Editing an antibody Fv against a bacterial VOC domain-containing protein

The target was a bacterial VOC domain-containing protein, and the sequence used may represent a single domain of it.

Target sequence: MPSFSHLELNVTDLDRSIDFYLSALSPLGFVLADSERGQYARLTNGRDAVLILCPVAEAYRDRPYHRKAVGLSHLAFGVESHERVDEMIAHLAQLGIPLLGEGKISSDYRRGYCTIAFEDPDRIMIEIVHHDPHYFAVLL

The binder was an antibody Fv with a heavy chain (HC) and a light chain (LC).

Starting sequences: VH: QVQLQQSGAELVKPGASVKLSCKASGYDFEYNQVYWVKQRPGQGLEWIGEILPLKSVTNFNEKFKSKATLTVDKSSSTAYMQLSSLTSEDSAVYYCTRINENSYWGQGTLVTVSA VL: DIQMTQSPASLSVSVGETVTITCRASENLYGHLAWYQQKQGKSPQLLVYATSDLADGVPSRFSGSGSGTQYSLKINSLQSEDFGSYYCQHHYPKRLTFGGGTKLEIK

A model of the two together, with the target as the first chain:
Amino acid sequence: MPSFSHLELNVTDLDRSIDFYLSALSPLGFVLADSERGQYARLTNGRDAVLILCPVAEAYRDRPYHRKAVGLSHLAFGVESHERVDEMIAHLAQLGIPLLGEGKISSDYRRGYCTIAFEDPDRIMIEIVHHDPHYFAVLL
Amino acid sequence: QVQLQQSGAELVKPGASVKLSCKASGYDFEYNQVYWVKQRPGQGLEWIGEILPLKSVTNFNEKFKSKATLTVDKSSSTAYMQLSSLTSEDSAVYYCTRINENSYWGQGTLVTVSA
Amino acid sequence: DIQMTQSPASLSVSVGETVTITCRASENLYGHLAWYQQKQGKSPQLLVYATSDLADGVPSRFSGSGSGTQYSLKINSLQSEDFGSYYCQHHYPKRLTFGGGTKLEIK
């Protein structure tokens, strides 16, 4: 059965991004699976998610990234409850990471949908979301 | 409308303490940090610290860690900053604010420390 | 600690001129740089965040640019309401630093 395998992000400073993702996503169970100095790092939650970090090629270091341009808009990680979203908010605040936009967004429209977003060191938007298990299945 | 309404000016003696308030409205107070900033007369801006009302999580500029205490009352959507052991160096306008793209600043509270 | 140096410290200019204010940091800010305007007796107001993103309601005559340790705020065709003080600000987890300010005065 086919599945989503992994996501790879190009980052400006590999060591800085490793430290960021391991600390910010630790409540989601992400740990360092393997790495090679200066080349990549593989992070996993040990179940169904693999995030790979690679340094940008030097020739592209000054090329601008903007999440509203063609390319990656954001990543989203699902959690099982509103309470887990609140735990993440407090965890991010302990790390000094502010939320984007209006902070926690909840929607009665989609039954229990709630979300937060924050930036990684390169301004890549990371979303933490809770939704009804059938939220994306409704369209099928 | 976002509003951050700060308490009125304070005239206090050296060695005393003062507690400043910042009442928030127009946004979800519980899930958004409140930042505190100092500005001495005719001088620049200096970050004091921040507090997330959810679980009262704080971070401080090390310079102010022993000077300032940050608290919140979630039921009234009010943040507080207590300044202790006041000296003339603490005479300033103090702002509460939100930062980044949601930036909004309170009107400031003047604290004057005078013998 | 990050040291942030603004230049010039003050500037006398006329309406209609173009002004550039600079902010230099002791270390790479990775684009986490904002600009604030403070008019006499008023609270600061955000102009630019994330180096170049204009805050809502800010006129297009304001623009930000820069990377690494050097950043600039440019004001094209200065208006009478633009006089006041300008501050750069760096924010990254557990670090929030303002520059020393630039006072923009009418000539």

The site took in a helical stretch from D86 to L95, the loop from G96 to K104, and a patch formed by T12, R16 and the residues around P121 and R123. Initially, the HC lay against the helix and loop, while the LC reached from the end of the helix across the patch. Binder residues carry HC or LC and are numbered sequentially along each chain; unprefixed residues belong to the target.

However plausible they look, all the structures and binding effects here were computed, and none was measured. Each design was made from, and compared with, the best one so far, called the parent.

Design 1. HC E50K, in CDR-H2, left predicted affinity about the same. The glutamate had only grazed A93 and G96, whereas the lysine rested against G96 and hydrogen-bonded to its backbone. Elsewhere, HC Y31 gained a hydrogen bond to D86, but HC N59 and LC K94 lost theirs to the backbone of A93 and Q94. Gains and losses may have cancelled, and the edit was not kept.

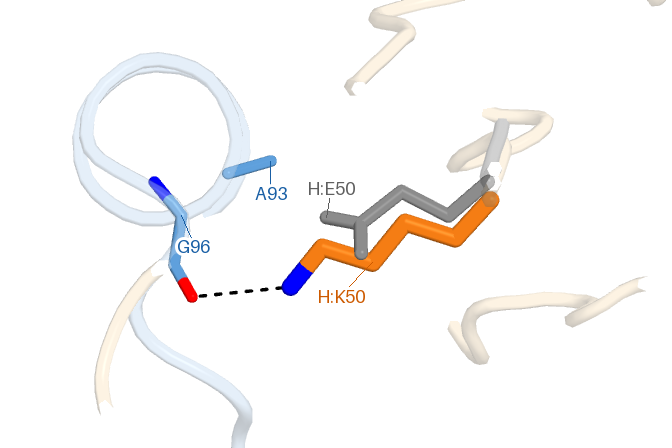
HC E50K is shown near A93 and G96, with the old side chain gray, the new one orange and target residues blue. Each close-up shows one of several predicted models, with close polar atoms joined by dashes; some don't hold up in repeat predictions, and the text doesn't count them.

Design 2. LC D53E in CDR-L2 and LC Y92F in CDR-L3 together ranked better. The longer acid exchanged a salt bridge with R123 for a hydrogen bond to H66, while the aromatic ring, now without its hydroxyl, stayed against P121. Either the extra reach or the less polar ring could have helped. Both edits were carried forward.

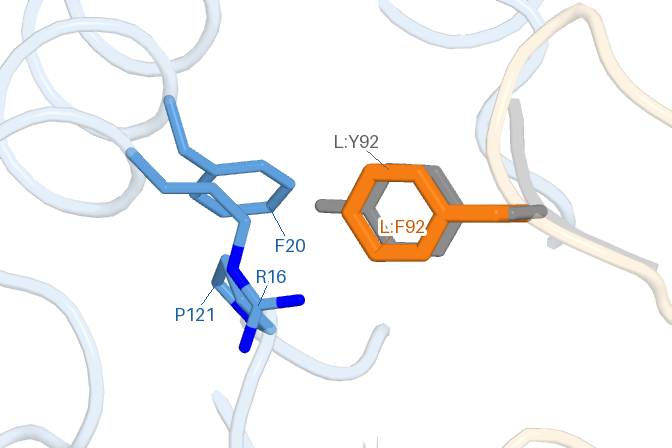
LC Y92F is shown with R16, F20 and P121.

Design 3. With HC Y31W in CDR-H1 and LC A50V in CDR-L2, predicted affinity was far lower. In the parent, the tyrosine lay against I89 and K104, and the alanine against R123. The variant had no reliable binding pose, so its contacts were unknown. Both edits added bulk, which suggested crowding at one position or both, and both were dropped.

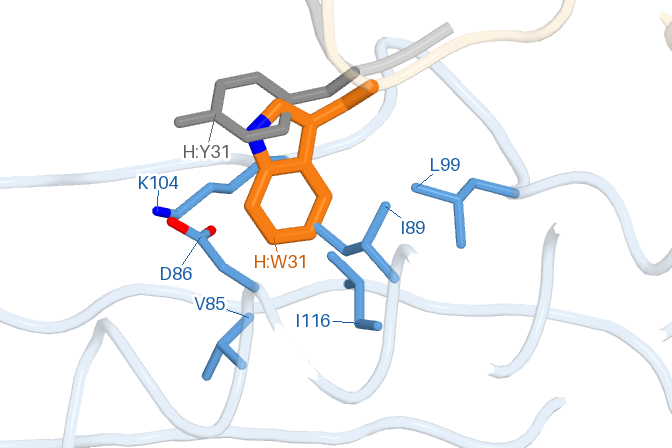
HC Y31W is laid onto the parent's pose, near D86, I89, L99 and K104.

Design 4. HC V57N, in CDR-H2, ranked far worse and was discarded. Valine had covered A90, A93 and Q94 on the helix, and the edited antibody could not be placed with confidence. Asparagine is similar in size but polar, and the small, nonpolar alanines probably offered its amide little in return for shedding water.

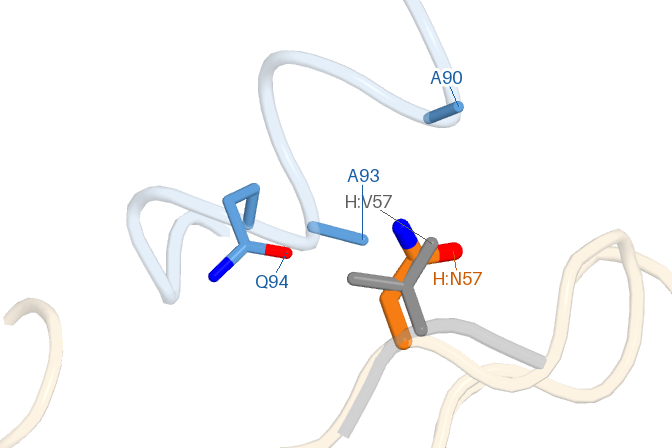
HC V57N appears beside A90, A93 and Q94.

Design 5. The CDR-H3 edit HC N102Y made little difference to the modelled interaction. Asparagine had both touched G101 and hydrogen-bonded to its backbone; tyrosine kept the contact without the bond. Perhaps that bond was worth little, or the ring's broader surface made up for it. The parent was retained.

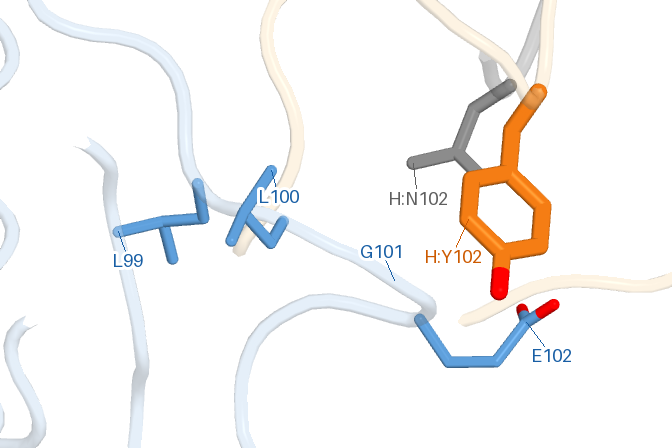
HC N102Y is drawn with the target loop from L99 to E102.

Design 6. Combining HC L52W and HC L54K in CDR-H2 gave a design predicted to bind far more weakly. HC L52 had sat against I89 and A93, and HC L54 against D86 and I89. No dependable pose emerged. A bulky indole or a new charge may have disrupted the hydrophobic cover over I89, even with D86 nearby as a possible partner for lysine. Neither edit was kept.

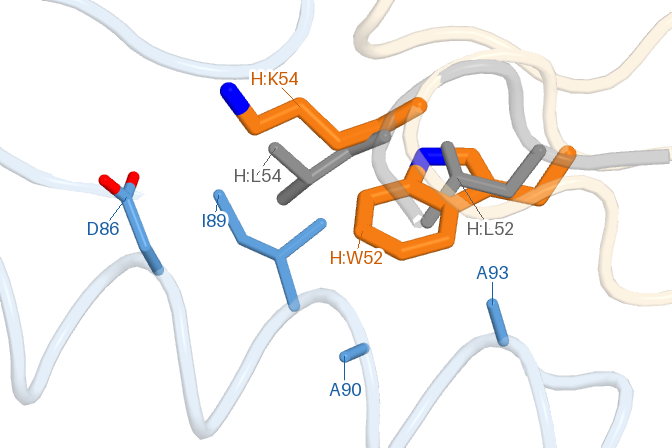
HC L52W and HC L54K are shown with D86, I89, A90 and A93.

Design 7. LC E53M, in CDR-L2, made the modelled interaction much weaker and was rejected. Glutamate's hydrogen bond to H66 gave way to a glancing contact from methionine. Aspartate and glutamate had each found a polar partner from this position, so the loss of the carboxylate was a likely cause.

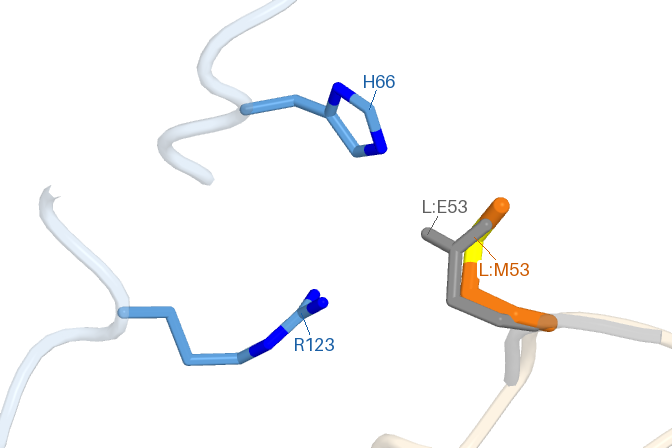
LC E53M appears with H66 and R123.

Design 8. After HC E101I in CDR-H3, predicted affinity was much lower, and the parent stayed. The glutamate had only brushed L100 and G101, and the variant had no trustworthy pose. Such light contacts did not explain so large a fall, although a branched hydrophobic residue might have altered the shape of the CDR.

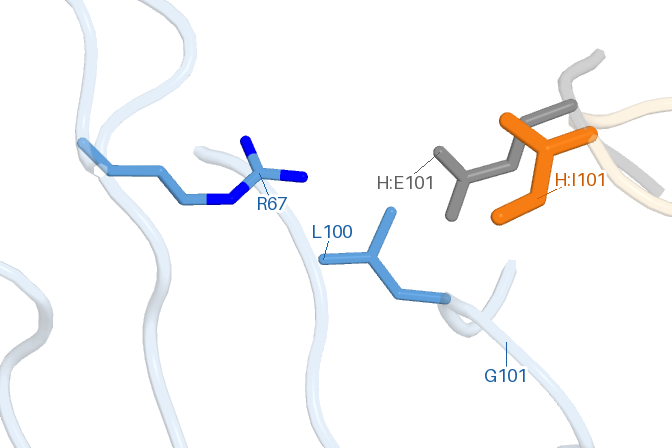
HC E101I is shown near R67, L100 and G101.

Design 9. The design carrying HC N59Y in CDR-H2 was expected to be a far weaker binder and was set aside. Asparagine had hydrogen-bonded to the backbone of A93, near the end of the helix. With tyrosine the binding arrangement was uncertain, but its ring was plausibly too long and rigid to stand in for a compact amide.

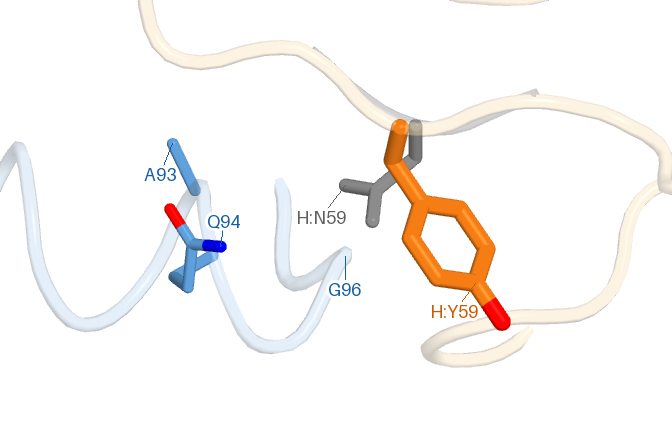
HC N59Y is drawn alongside A93, Q94 and G96.

Design 10. LC Y30G, in CDR-L1, gave higher predicted affinity. The parent's tyrosine hydrogen-bonded to D13 and leaned on R16, whereas glycine merely skimmed P121, D122 and R123. LC H32 also lost its bond to the P121 backbone. Across the interface, however, HC Y31 gained a hydrogen bond to D86, and HC E101 one to the G101 backbone. Removing the ring may have let the whole Fv settle more favorably. This design became the parent.

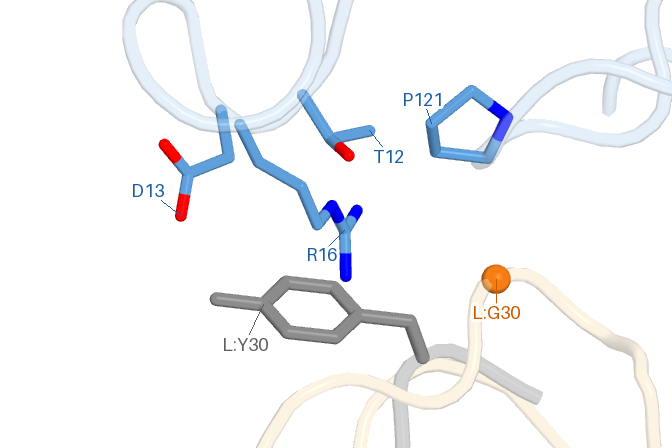
LC Y30G is shown with T12, D13, R16 and P121.

Design 11. HC L52V in CDR-H2, paired with the reversion LC F92Y in CDR-L3, ranked far worse. Valine reached A93 but no longer I89. The tyrosine kept P121 and met R16, giving up phenylalanine's contacts with F20, E119 and D120. Each edit thus removed hydrophobic packing, and this comparison could not apportion the cost. Both were dropped.

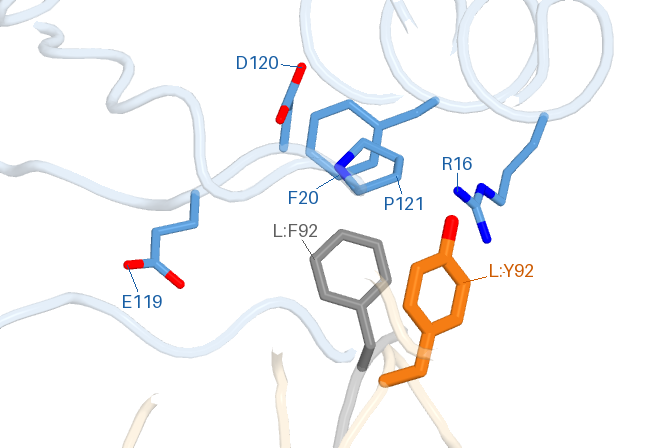
LC F92Y appears with R16, F20, E119, D120 and P121.

Design 12. With HC N102F in CDR-H3, predicted affinity was essentially unchanged, and the edit was not adopted. In this parent the asparagine made only a faint contact with E102. Phenylalanine lay against G101 and E102, and LC K94 gained a backbone hydrogen bond with G96. As with tyrosine here, a ring brought no clear benefit, suggesting a tolerant position.

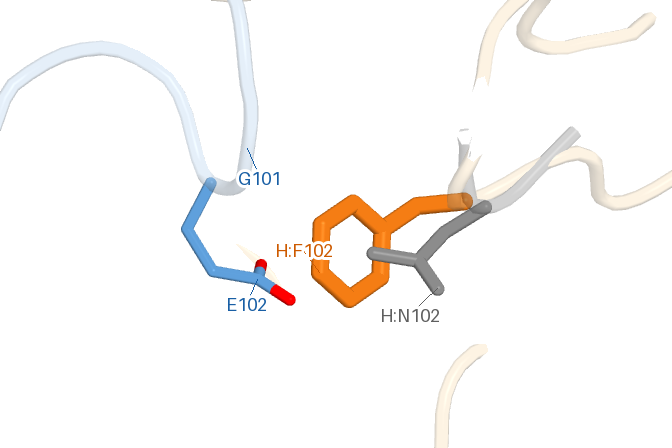
HC N102F is shown beside G101 and E102.

Design 13. The modelled interaction got weaker with HC N59S in CDR-H2, so the parent stood. Serine lost the bond to the A93 backbone and made no consistent target contact, while LC K94 lost its bond to the Q94 backbone. Taken with the tyrosine variant, this suggested that asparagine offered a suitable reach without excess bulk.

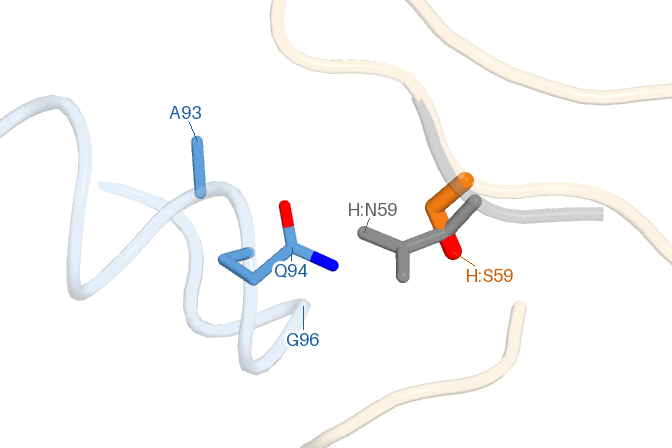
HC N59S is drawn with A93, Q94 and G96.

Design 14. HC L52V, now alone, was predicted to bind far more weakly and was not kept. Again the shorter side chain held A93 but lost I89, and both HC Y31 and HC L54 lost contact with D86. This edit was therefore enough to produce a fall like that of design 11. Leucine's extra carbon appeared to help seat the neighboring HC residues on the helix.

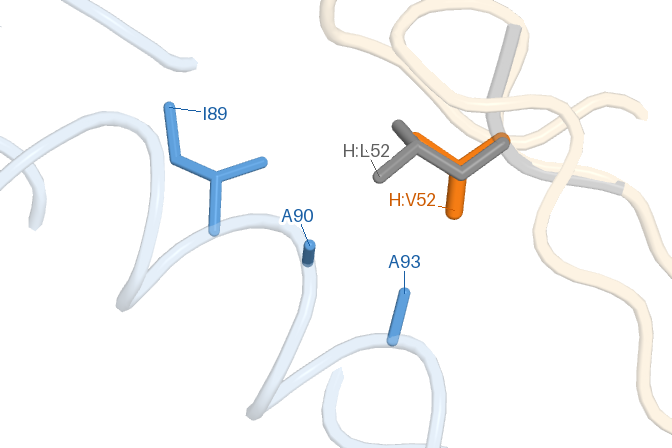
HC L52V appears next to I89, A90 and A93.

Design 15. LC P93E, in CDR-L3, yielded a design predicted to bind more tightly. Glutamate rested against I97 just as proline had, and the changes came nearby. LC H91 gained a hydrogen bond to the G96 backbone, while LC H32 met E119 and traded packing against P121 for a bond to its backbone. Releasing proline's constraint may have let these neighbors adjust. The edit was carried forward.

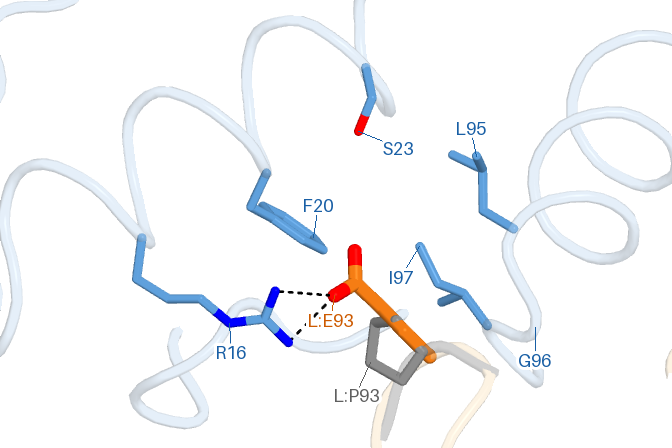
LC P93E is shown among R16, F20, S23, L95, G96 and I97.

Design 16. LC G30K in CDR-L1 and LC A50Y in CDR-L2 together ranked far worse, and neither was retained. Where glycine had made little contact, lysine formed a salt bridge with D13 but also pressed against the like-charged R16. Tyrosine took over alanine's contact with R123. Despite some new contacts elsewhere, the HC hydrogen bonds gained in design 10 disappeared. Repulsion or added bulk at either position may have shifted the Fv.

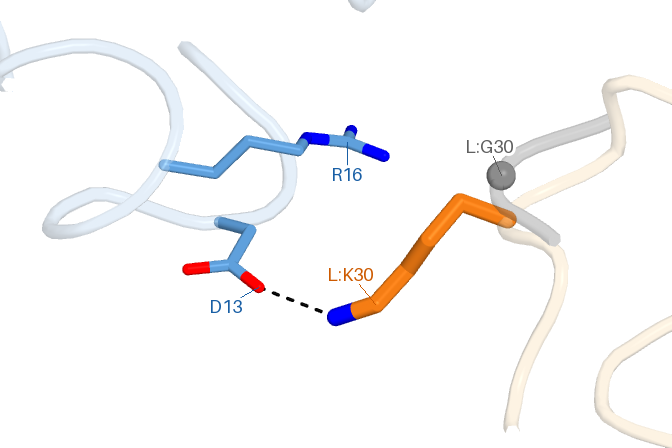
LC G30K is shown with D13 and R16, with the parent laid onto the new pose.

Design 17. Predicted affinity was lower with LC F92W and LC E93I, both in CDR-L3. Tryptophan kept the contacts with F20, D120 and P121, and isoleucine added F20 to its contact with I97. LC E53 gained a salt bridge with R123, but LC N28 lost a hydrogen bond to T12, and LC H32 one to the D120 backbone. The bulkier pair may have displaced CDR-L1, though neither edit was tested alone. Both were dropped.

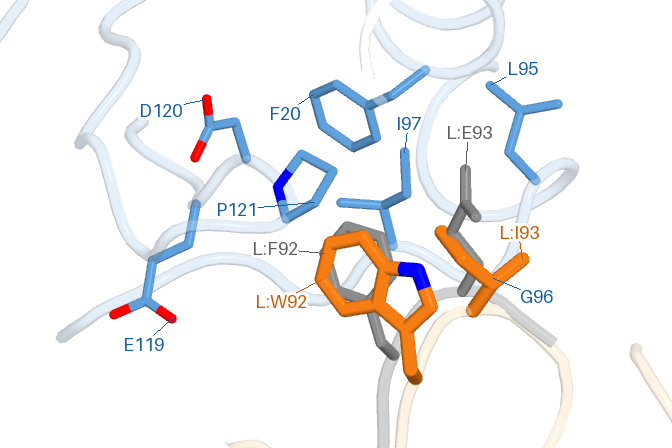
LC F92W and LC E93I are drawn with F20, I97, D120 and P121.

The best design overall was design 15, which carried LC Y30G, LC D53E, LC Y92F and LC P93E with an unchanged HC. It was expected to be a much stronger binder than the starting Fv, and its interface was predicted with confidence.

Final sequences: VH: QVQLQQSGAELVKPGASVKLSCKASGYDFEYNQVYWVKQRPGQGLEWIGEILPLKSVTNFNEKFKSKATLTVDKSSSTAYMQLSSLTSEDSAVYYCTRINENSYWGQGTLVTVSA VL: DIQMTQSPASLSVSVGETVTITCRASENLGGHLAWYQQKQGKSPQLLVYATSELADGVPSRFSGSGSGTQYSLKINSLQSEDFGSYYCQHHFEKRLTFGGGTKLEIK

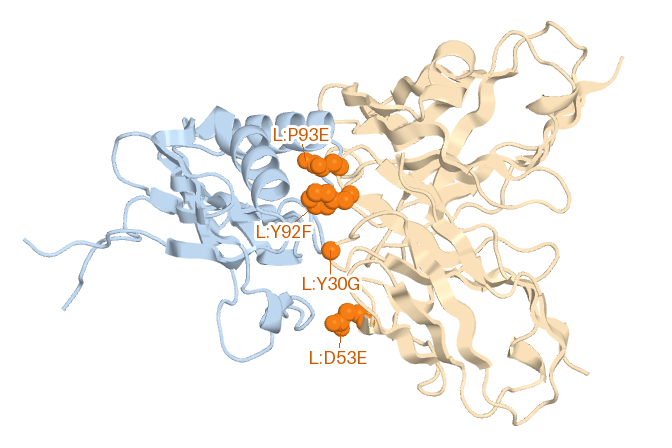
The final complex is shown with the target pale blue, the binder pale orange and the side chains that differ from the start as orange spheres.

On the target's helix, the predictions favored closely fitted hydrophobic side chains, most clearly HC L52 against I89 and A93, and HC V57 against A90, A93 and Q94. Shortening the first or making the second polar was costly. HC Y31 and HC L54 covered D86 and I89, although they were edited only in pairs. Among polar residues, the predictions favored the amide of HC N59 at the A93 backbone, HC E101 beside G101, and an acid, LC E53, within reach of H66 or R123. HC N102 tolerated aromatic rings without gain.

Around P121 and R123, the favored combination was small side chains at LC G30 and LC A50, a plain aromatic ring at LC F92, and LC E93 in place of proline, with LC H32 and LC H91 bonding to the target's backbone. The predictions argued against adding bulk around this patch, and against trusting a new salt bridge or hydrophobic contact when it came at the expense of hydrogen bonds elsewhere in the interface.